Client: The target is an SDR family NAD(P)-dependent oxidoreductase from Mycobacteroides abscessus: MRVNPSEPRLVVVTGAGSGIGRATAMRFAKRGAHVVVTDLDLDTAIETVDLILAMGRNASAVQLDVTDPAHWADVARYVSIEYGVPDVLVNNAGIALGGPFLKLTPADWDRLL

The starting minibinder is: MMIIFDTTSLDKESARELARELAREVRKIPNEGDFFIVYEPGRITLNIPDRKITEEQEEKVRKVAEKLKEKFGVSYVEEPSPD

The predicted pose of the binder on its target:
Amino acid sequence: MRVNPSEPRLVVVTGAGSGIGRATAMRFAKRGAHVVVTDLDLDTAIETVDLILAMGRNASAVQLDVTDPAHWADVARYVSIEYGVPDVLVNNAGIALGGPFLKLTPADWDRLL
Amino acid sequence: MMIIFDTTSLDKESARELARELAREVRKIPNEGDFFIVYEPGRITLNIPDRKITEEQEEKVRKVAEKLKEKFGVSYVEEPSPD
């Protein structure tokens, strides 16, 4: 089954505690997606989630160090189990993706979306 | 190891304070890997992969969880980390 790309249901945004990442997370939330807001700074990620919740939309915050491949892999596994496969990943933080996460190819990502 | 706090009784500021204090206290405990915290409406989860925590460190985490349970008046459960 293919998800309609114009109406995503689950979105992960990295670096979403402020700035462009925050704005992006809020835009997806306005479209009805559950947004997983990630940032190295948990406090700012929570701020973004609270803003989204105040709009009557859905979000959760996850502390994530995108420069640590093992940490990324652990968070990605948690998200997949608890929320499912994201329709969209916005990698706003800029990244080194290593370890288990690097074993997911673009084709794997497309197949899961 | 997951520690899952039920925060449905807390207002937004108290839930945020709990998450902040949890992160601060757990960071003091030496471990090989990182932990991460998930903040959701009515729920705060601490996750430390089972492969990255010793039994001694688990006991220190439980002491942190008990301290925060008492301070904020919340309950929590412990579950194994997802495999």
């Amino acid at each position: 089954m293919r998800v309609n790309p114009s109406e995503p249901r689950l979105v992960v945004v990295t670096g979403a505690g402020s700035g462009i990442g925050r704005a992006t997370a809020m835009r997806f939330a306005k479209r009805g997606a559950h947004v997983v807001v990630t940032d190295l700074d948990l406090d700012t990620a929570i701020e973004t989630v609270d803003l989204i919740l105040a709009m009557g939309r859905n979000a959760s915050a996850v502390q994530l160090d995108v420069t640590d491949p093992a940490h990324w892999a652990d968070v990605a596994r948690y998200v997949s189990i608890e929320y499912g496969v994201p329709d969209v990943l916005v990698n706003n933080a800029g990244i080194a993706l290593g370890g288990p996460f690097l074993k997911l190819t673009p084709a794997d990502w497309d197949r899961l979306l | 190891m997951m520690i899952i706090f039920d925060t449905t009784s807390l207002d937004k500021e108290s839930a945020r304070e709990l998450a902040r204090e949890l992160a601060r206290e757990v960071r003091k405990i030496p471990n090989e890997g990182d932990f991460f915290i998930v903040y959701e409406p009515g729920r705060i989860t601490l996750n430390i992969p089972d492969r990255k925590i010793t039994e001694e460190q688990e006991e220190k985490v439980r002491k942190v969880a008990e301290k925060l349970k008492e301070k904020f008046g919340v309950s929590y459960v412990e579950e194994p980390s997802p495999d």

Consultant: Every structure and binding effect we discuss is computed, not measured.

Client: Binder Arg16 forms salt bridges with target Asp43 and Glu47 and leans on Ile46, while binder Ala23 has no steady contact. Is p.Arg16His/p.Ala23Phe likely to strengthen binding?

Consultant: Yes, likely, and this mutant becomes the running best. His16 gives up the salt bridges but keeps target Ile46 and hydrogen-bonds to Asp50. Phe23 reaches target Gln63. The added aromatic surface may help, though neither substitution is tested alone.

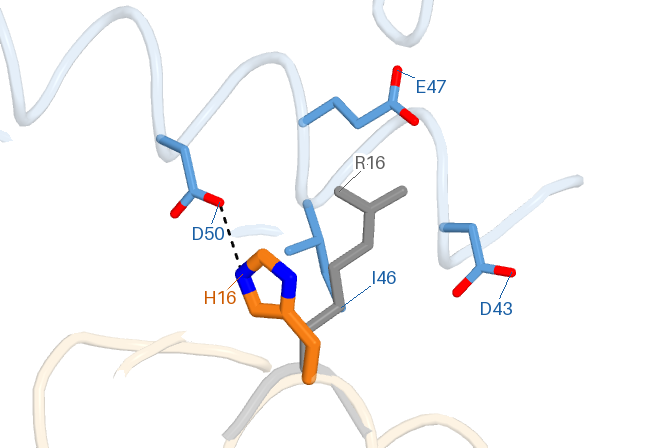
The p.Arg16His site beside target Asp43, Ile46, Glu47 and Asp50, with the old side chain gray, the new one orange and target residues blue. Here and below, any dashes link polar atoms that lie close in one sampled model; the description keeps to bonds found in a majority of the models.

Client: Binder Thr45 grazes target Tyr78. Does predicted binding survive p.Thr45Ile intact?

Consultant: Yes, intact, but no better, so the running best stands. Isoleucine also only brushes the ring, so its extra hydrophobic surface probably goes unused.

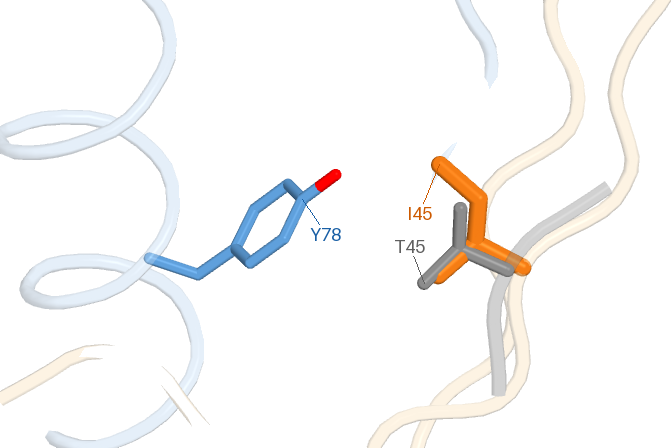
The p.Thr45Ile site with target Tyr78.

Client: Binder Glu40 touches target Ser60 and hydrogen-bonds to Tyr83. Does predicted binding get worse or better with p.Glu40Asn?

Consultant: Most likely neither, and we keep Glu40. Asparagine hydrogen-bonds to both target residues, suggesting that a neutral polar group serves as well as the acid.

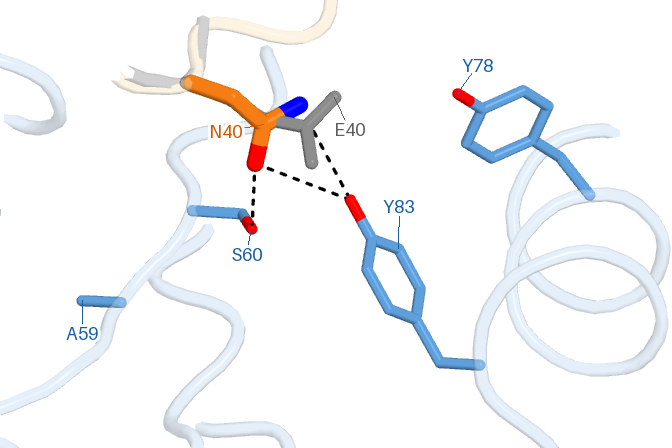
The p.Glu40Asn site near target Ser60 and Tyr83.

Client: Binder Ala19 skims target Leu42 and Ile46, and binder Phe35 makes a backbone hydrogen bond to target His71. True or false: p.Ala19Arg/p.Phe35His would cost some binding.

Consultant: True, much predicted binding is lost, so both are discarded. Arg19 contacts target Leu42 and Ile46 and pairs with Asp43, while His35 loses the hydrogen bond. That loss, or a bulky charge beside hydrophobic residues, could outweigh the new salt bridge.

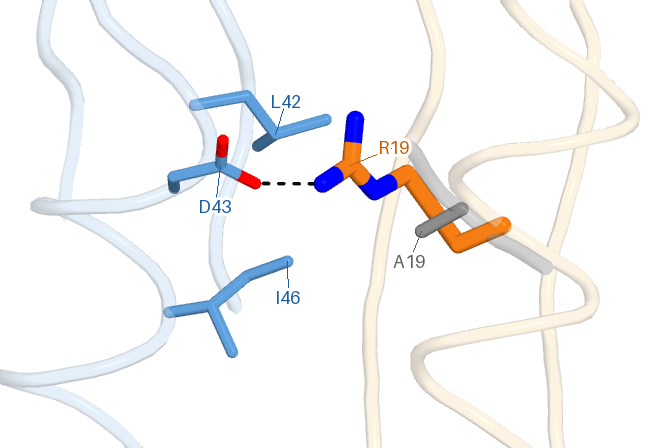
The p.Ala19Arg site with target Leu42, Asp43 and Ile46.

Client: Binder Arg20 pairs with target Asp43, Phe23 meets target Gln63, Asp34 lies near target Asp68 and Asp74, and Val38 rests on target Val62 and Tyr78. Gain, loss or no change from p.Arg20Tyr/p.Phe23Tyr/p.Asp34Thr/p.Val38Glu?

Consultant: A predicted loss, and none is kept. Tyr20 touches target Asp43 without a salt bridge, Tyr23 still meets Gln63, and Thr34 hydrogen-bonds to Asp74. Glu38 hydrogen-bonds to target Ser60, Tyr78 and Tyr83, while binder Glu40 loses its bond to Tyr83. Burying an acid against target Val62 may cost more than those bonds repay, though the lost salt bridge is also suspect.

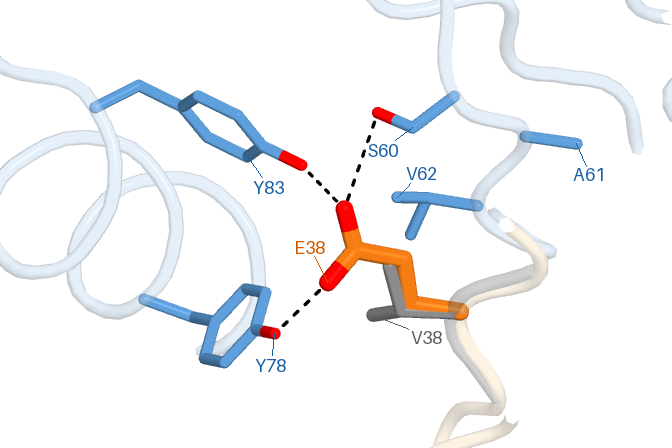
The p.Val38Glu site among target Ser60, Val62, Tyr78 and Tyr83.

Client: Binder Phe36 sits against target Val62, Asp74, Val75 and Tyr78, and binder Arg51 pairs with Asp74. Hypothetically, would p.Phe36Ala/p.Arg51Leu make binding worse or better?

Consultant: Far worse, by prediction, so the running best stays. Ala36 hardly reaches target Val62 and Val75, Leu51 has no steady partner, and binder Ile37 loses its backbone hydrogen bond with target Gln63. An underfilled hydrophobic patch and a missing salt bridge could both contribute.

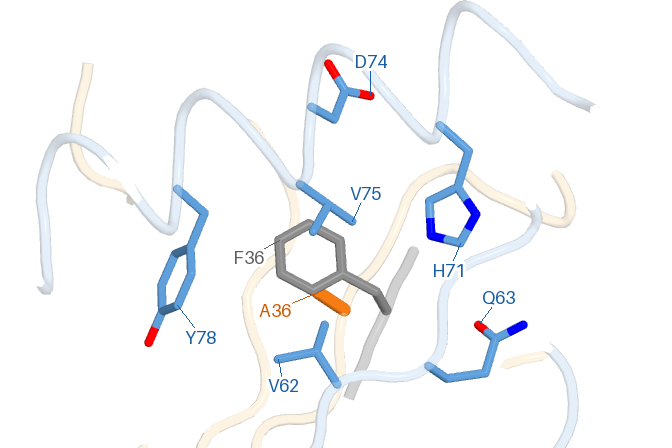
The p.Phe36Ala site facing target Val62, Asp74, Val75 and Tyr78.

Client: Binder Ala19 grazes target Leu42 and Ile46, and Phe23 meets target Gln63. Binder Tyr39 covers target Ile46 and Val49, and Pro41 touches target Leu53. Is p.Ala19Gly/p.Phe23Ala/p.Tyr39His/p.Pro41Val likely to strengthen binding?

Consultant: No, it probably weakens it greatly, and all are dropped. Gly19 and Ala23 make no steady contact. His39 keeps target Ile46 and the backbone bond with Ala61 but loses Val49, while Val41 still touches Leu53. Reduced hydrophobic coverage is a plausible cause, and glycine may also loosen the binder's helix.

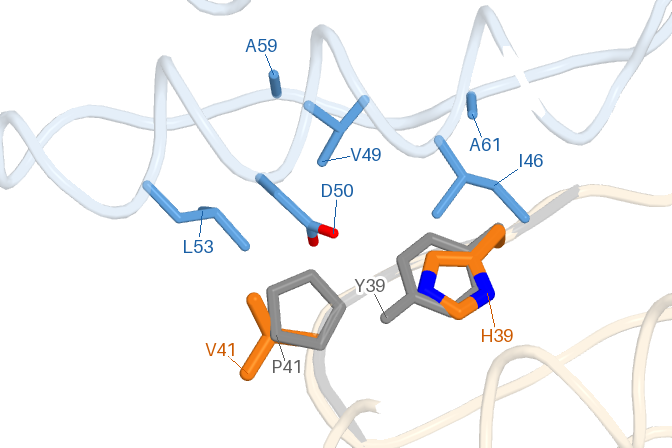
The p.Tyr39His/p.Pro41Val sites near target Ile46, Val49, Leu53 and Ala61.

Client: Binder Arg20 pairs with target Asp43, and binder Phe36 covers the patch around target Val75 and Tyr78. Does predicted binding survive p.Arg20Tyr/p.Phe36Tyr intact?

Consultant: No, it weakens sharply, and we keep neither. The complex cannot be placed reliably, so there are no new contacts to interpret. A hydroxyl might fit that patch poorly, but the removal of Arg20 confounds that guess.

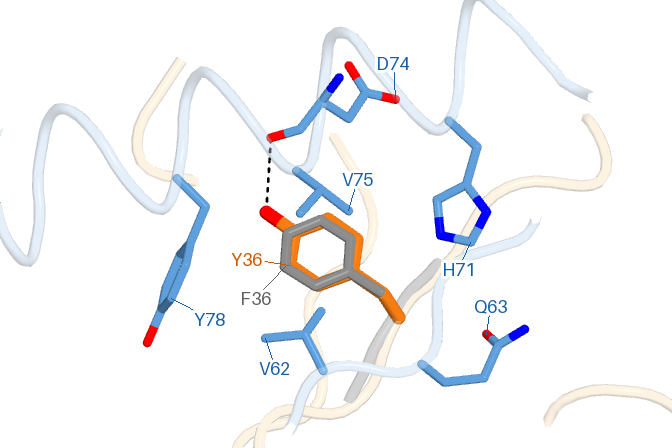
The p.Phe36Tyr site with target Val62, Asp74, Val75 and Tyr78.

Client: Binder Val38 rests on target Val62 and Tyr78. Does predicted binding get worse or better with p.Val38Ile?

Consultant: Most likely neither, so valine stays. Isoleucine has the same partners, and either branched hydrophobic side chain seems adequate on this strand.

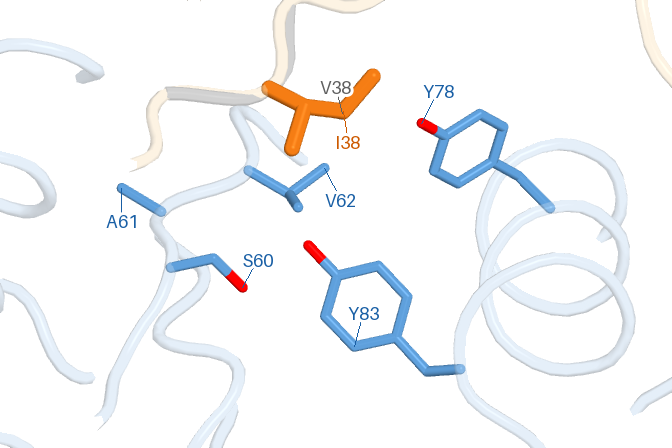
The p.Val38Ile site beside target Val62 and Tyr78.

Client: Binder Lys12 touches target Asp50, and Ile37 meets target Leu42 and bonds to Gln63's backbone. Binder Thr45 grazes target Tyr78, and Pro82 has no steady partner. True or false: p.Lys12Ser/p.Ile37Val/p.Thr45Ile/p.Pro82Val would cost some binding.

Consultant: False; it gains predicted binding and becomes the running best. Ser12 largely withdraws from target Asp50, which binder Tyr39 now lies against. Val37 keeps the old contacts, Ile45 still just brushes target Tyr78, and Val82 settles on Tyr78 and Ile81. That new hydrophobic contact is a plausible contributor, but it is not isolated; p.Thr45Ile alone looks neutral.

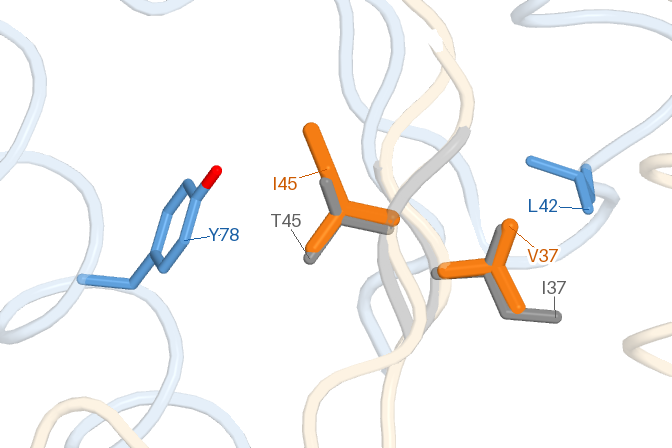
The p.Ile37Val/p.Thr45Ile sites with target Leu42 and Tyr78.

Client: Binder Asp34 lies near the like charges of target Asp68 and Asp74. Gain, loss or no change from p.Asp34Asn?

Consultant: No predicted change, so Asp34 remains. Asparagine hydrogen-bonds to target Asp68 and touches His71. Removing the repulsion looks helpful, and the contacts don't explain why it brings nothing.

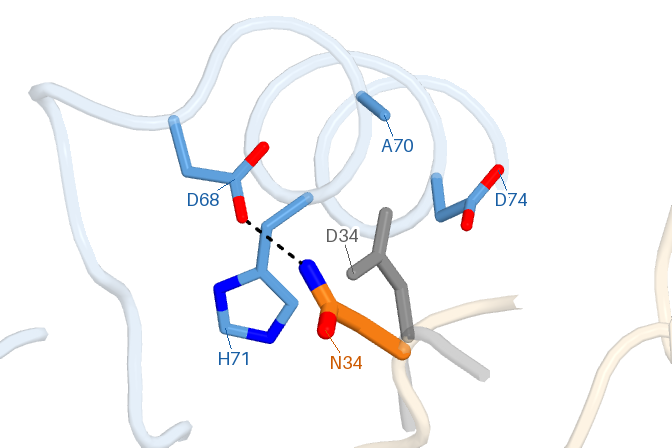
The p.Asp34Asn site near target Asp68, His71 and Asp74.

Client: Binder Tyr39 lies across target Ile46, Val49 and Asp50, hydrogen-bonding to Asp50 and to Ala61's backbone. Binder Val82 touches target Tyr78 and Ile81. Hypothetically, would p.Tyr39Arg/p.Val82Thr make binding worse or better?

Consultant: Much worse, as modelled, and both are rejected. Arg39 keeps target Ile46 and Ala61 and forms a salt bridge with Asp50, but loses Val49. Thr82 keeps only Ile81. A charge pair apparently cannot make up for the hydrophobic contact lost across these sites.

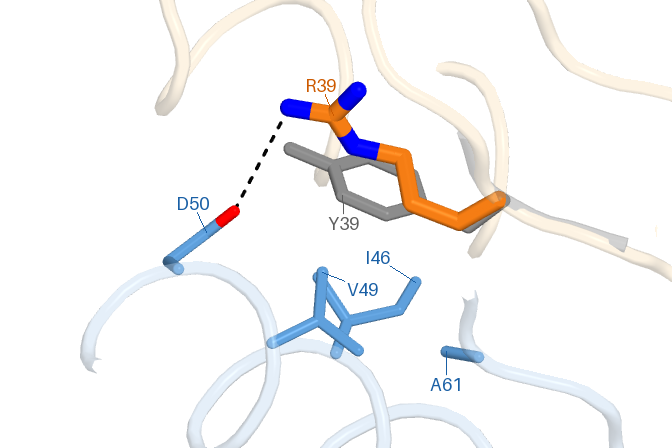
The p.Tyr39Arg site with target Ile46, Val49, Asp50 and Ala61.

Client: Binder Arg24 has no steady target contact. Is p.Arg24Glu likely to strengthen binding?

Consultant: No, probably neutral, and it is not kept. Glutamate has no partner either, which may be why charge reversal is tolerated. Binder Val37 loses its backbone bond with target Gln63 without evident cost.

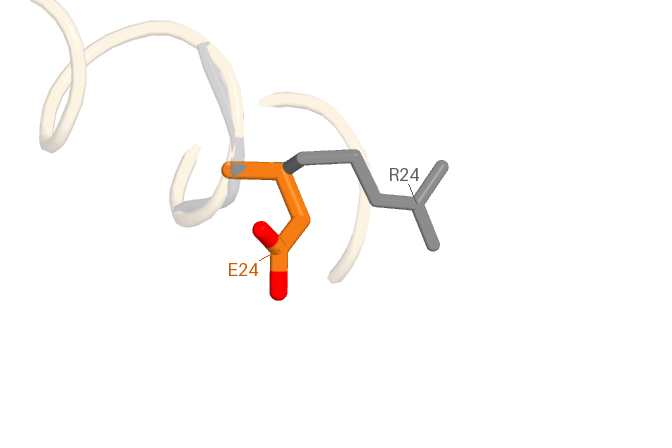
The p.Arg24Glu site, with no target residue close enough to draw.

Client: Binder Phe23 now touches target Leu42 and Gln63, and binder Pro49 touches target Asp74. Does predicted binding survive p.Phe23Trp/p.Pro49Val intact?

Consultant: No, it weakens, so the running best stands. Both new residues keep the old partners. Elsewhere, binder Lys52 loses its salt bridge with target Asp74, and binder Phe35 and Asp83 lose backbone hydrogen bonds to target His71 and Arg77. A bigger ring or a less rigid loop may shift the fit.

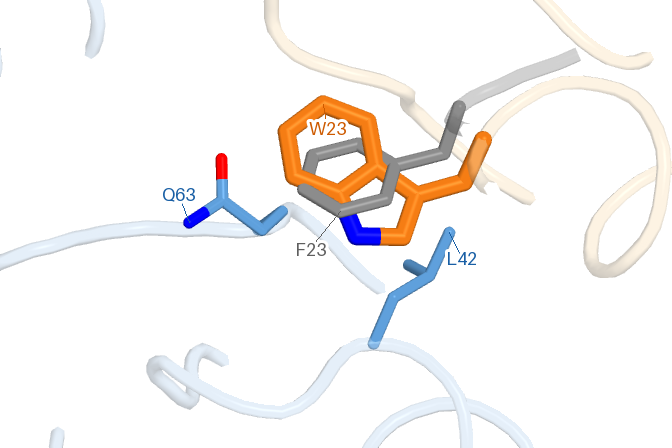
The p.Phe23Trp site beside target Leu42 and Gln63.

Client: Binder Asp11, in a loop, has no steady target contact. Does predicted binding get worse or better with p.Asp11Ser?

Consultant: Most likely neither, and Asp11 stays. Serine also finds no partner, so this position probably contributes little.

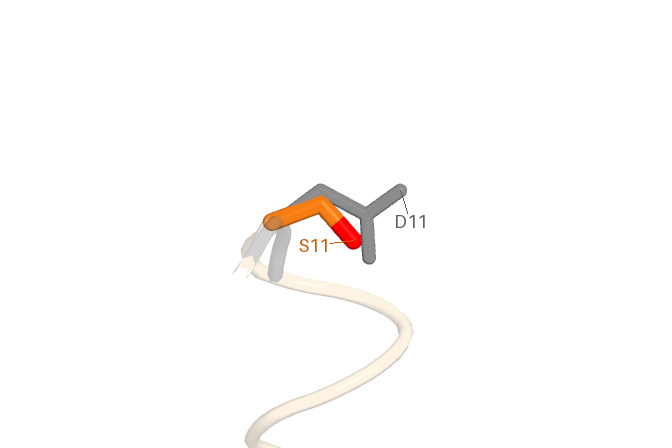
The p.Asp11Ser site, with no target residue near enough to show.

Client: Binder Asp34 lies near target Asp68 and Asp74, and Glu40 hydrogen-bonds to target Tyr83. Binder Arg43 grazes target Glu82, and Arg51 pairs with target Asp74 near Arg77. True or false: p.Asp34Ser/p.Glu40Lys/p.Arg43Val/p.Arg51Lys would cost some binding.

Consultant: True, some predicted binding is lost, and none carries forward. Ser34 hydrogen-bonds to target Asp74, and Lys40 trades Tyr83 for a salt bridge with Glu82. Val43 and Lys51 lack steady contacts. Lysine keeps the charge but not arginine's pairing with Asp74, which may be part of the cost.

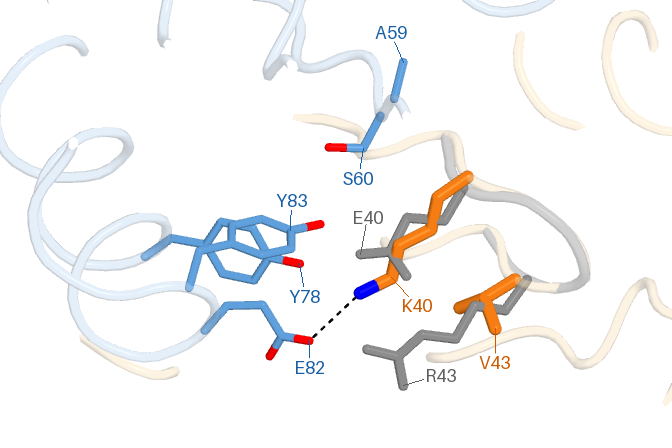
The p.Glu40Lys/p.Arg43Val sites near target Ser60, Glu82 and Tyr83.

Client: Binder Arg43 only skims target Glu82, and binder Ile44 has no steady target contact. Gain, loss or no change from p.Arg43Lys/p.Ile44Val?

Consultant: No predicted change, so neither is adopted. Neither new residue holds on to the target, and there was probably little to lose.

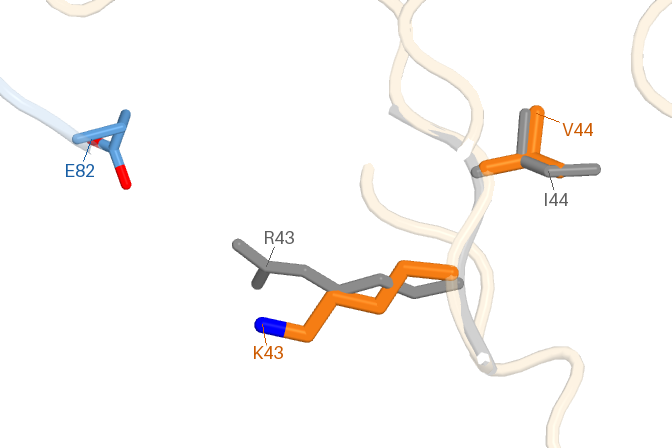
The p.Arg43Lys/p.Ile44Val sites with target Glu82.

Client: Binder Phe36 contacts target Val62, Asp74, Val75 and Tyr78. Hypothetically, would p.Phe36Val make binding worse or better?

Consultant: Better, by prediction, and it becomes the running best. Valine loses target Val62 but keeps the rest, and binder Val37 leaves target Leu42. Binder Ile45 and Asn47 now lie against target Tyr78, and binder Val82 reaches Glu82. Valine suits a strand and may let its neighbours approach while still covering the patch, which alanine scarcely does.

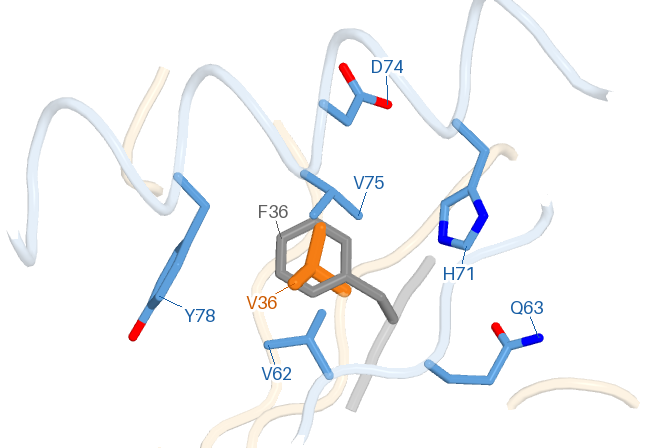
The p.Phe36Val site facing target Val62, Asp74, Val75 and Tyr78.

Client: Which design is best overall?

Consultant: That last mutant, p.Lys12Ser/p.Arg16His/p.Ala23Phe/p.Phe36Val/p.Ile37Val/p.Thr45Ile/p.Pro82Val, with a confidently modelled interface and far better predicted binding than the start: MMIIFDTTSLDSESAHELARELFREVRKIPNEGDFVVVYEPGRIILNIPDRKITEEQEEKVRKVAEKLKEKFGVSYVEEPSVD

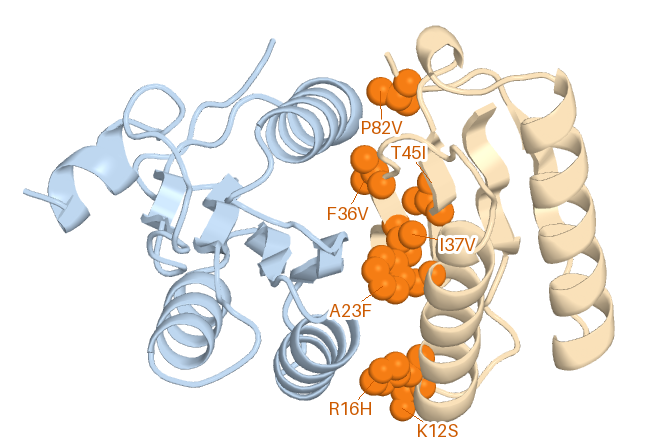
The whole final complex, with the target pale blue, the binder pale orange and side chains that differ from the start as orange spheres.

Client: What does this target want from a binder?

Consultant: The predictions favor a binder strand bonded to the backbone of target Ala61, with Tyr39 covering target Ile46 and Val49 and hydrogen-bonding to Asp50. They favor branched hydrophobic residues at binder positions 36, 38, 45 and 82, gathered around target Tyr78. Valine is preferred to phenylalanine at 36, while 38 accepts valine or isoleucine.

On the binder's helix, they favor His16 against target Asp43 and Ile46, together with Phe23 against Leu42 and Gln63. The best design also retains binder Arg20 for target Asp43, Arg51 and Lys52 for target Asp74, and Phe35's backbone bond to target His71. Binder position 40 accepts glutamate or asparagine facing target Tyr83.

The predictions disfavor mutants that put charges at binder positions 19, 38 or 39, alanine or tyrosine at 36, or other residues in place of Arg20 or Arg51, though each warning rests on combined substitutions. They give little reason to trade hydrophobic coverage for an extra salt bridge or hydrogen bond.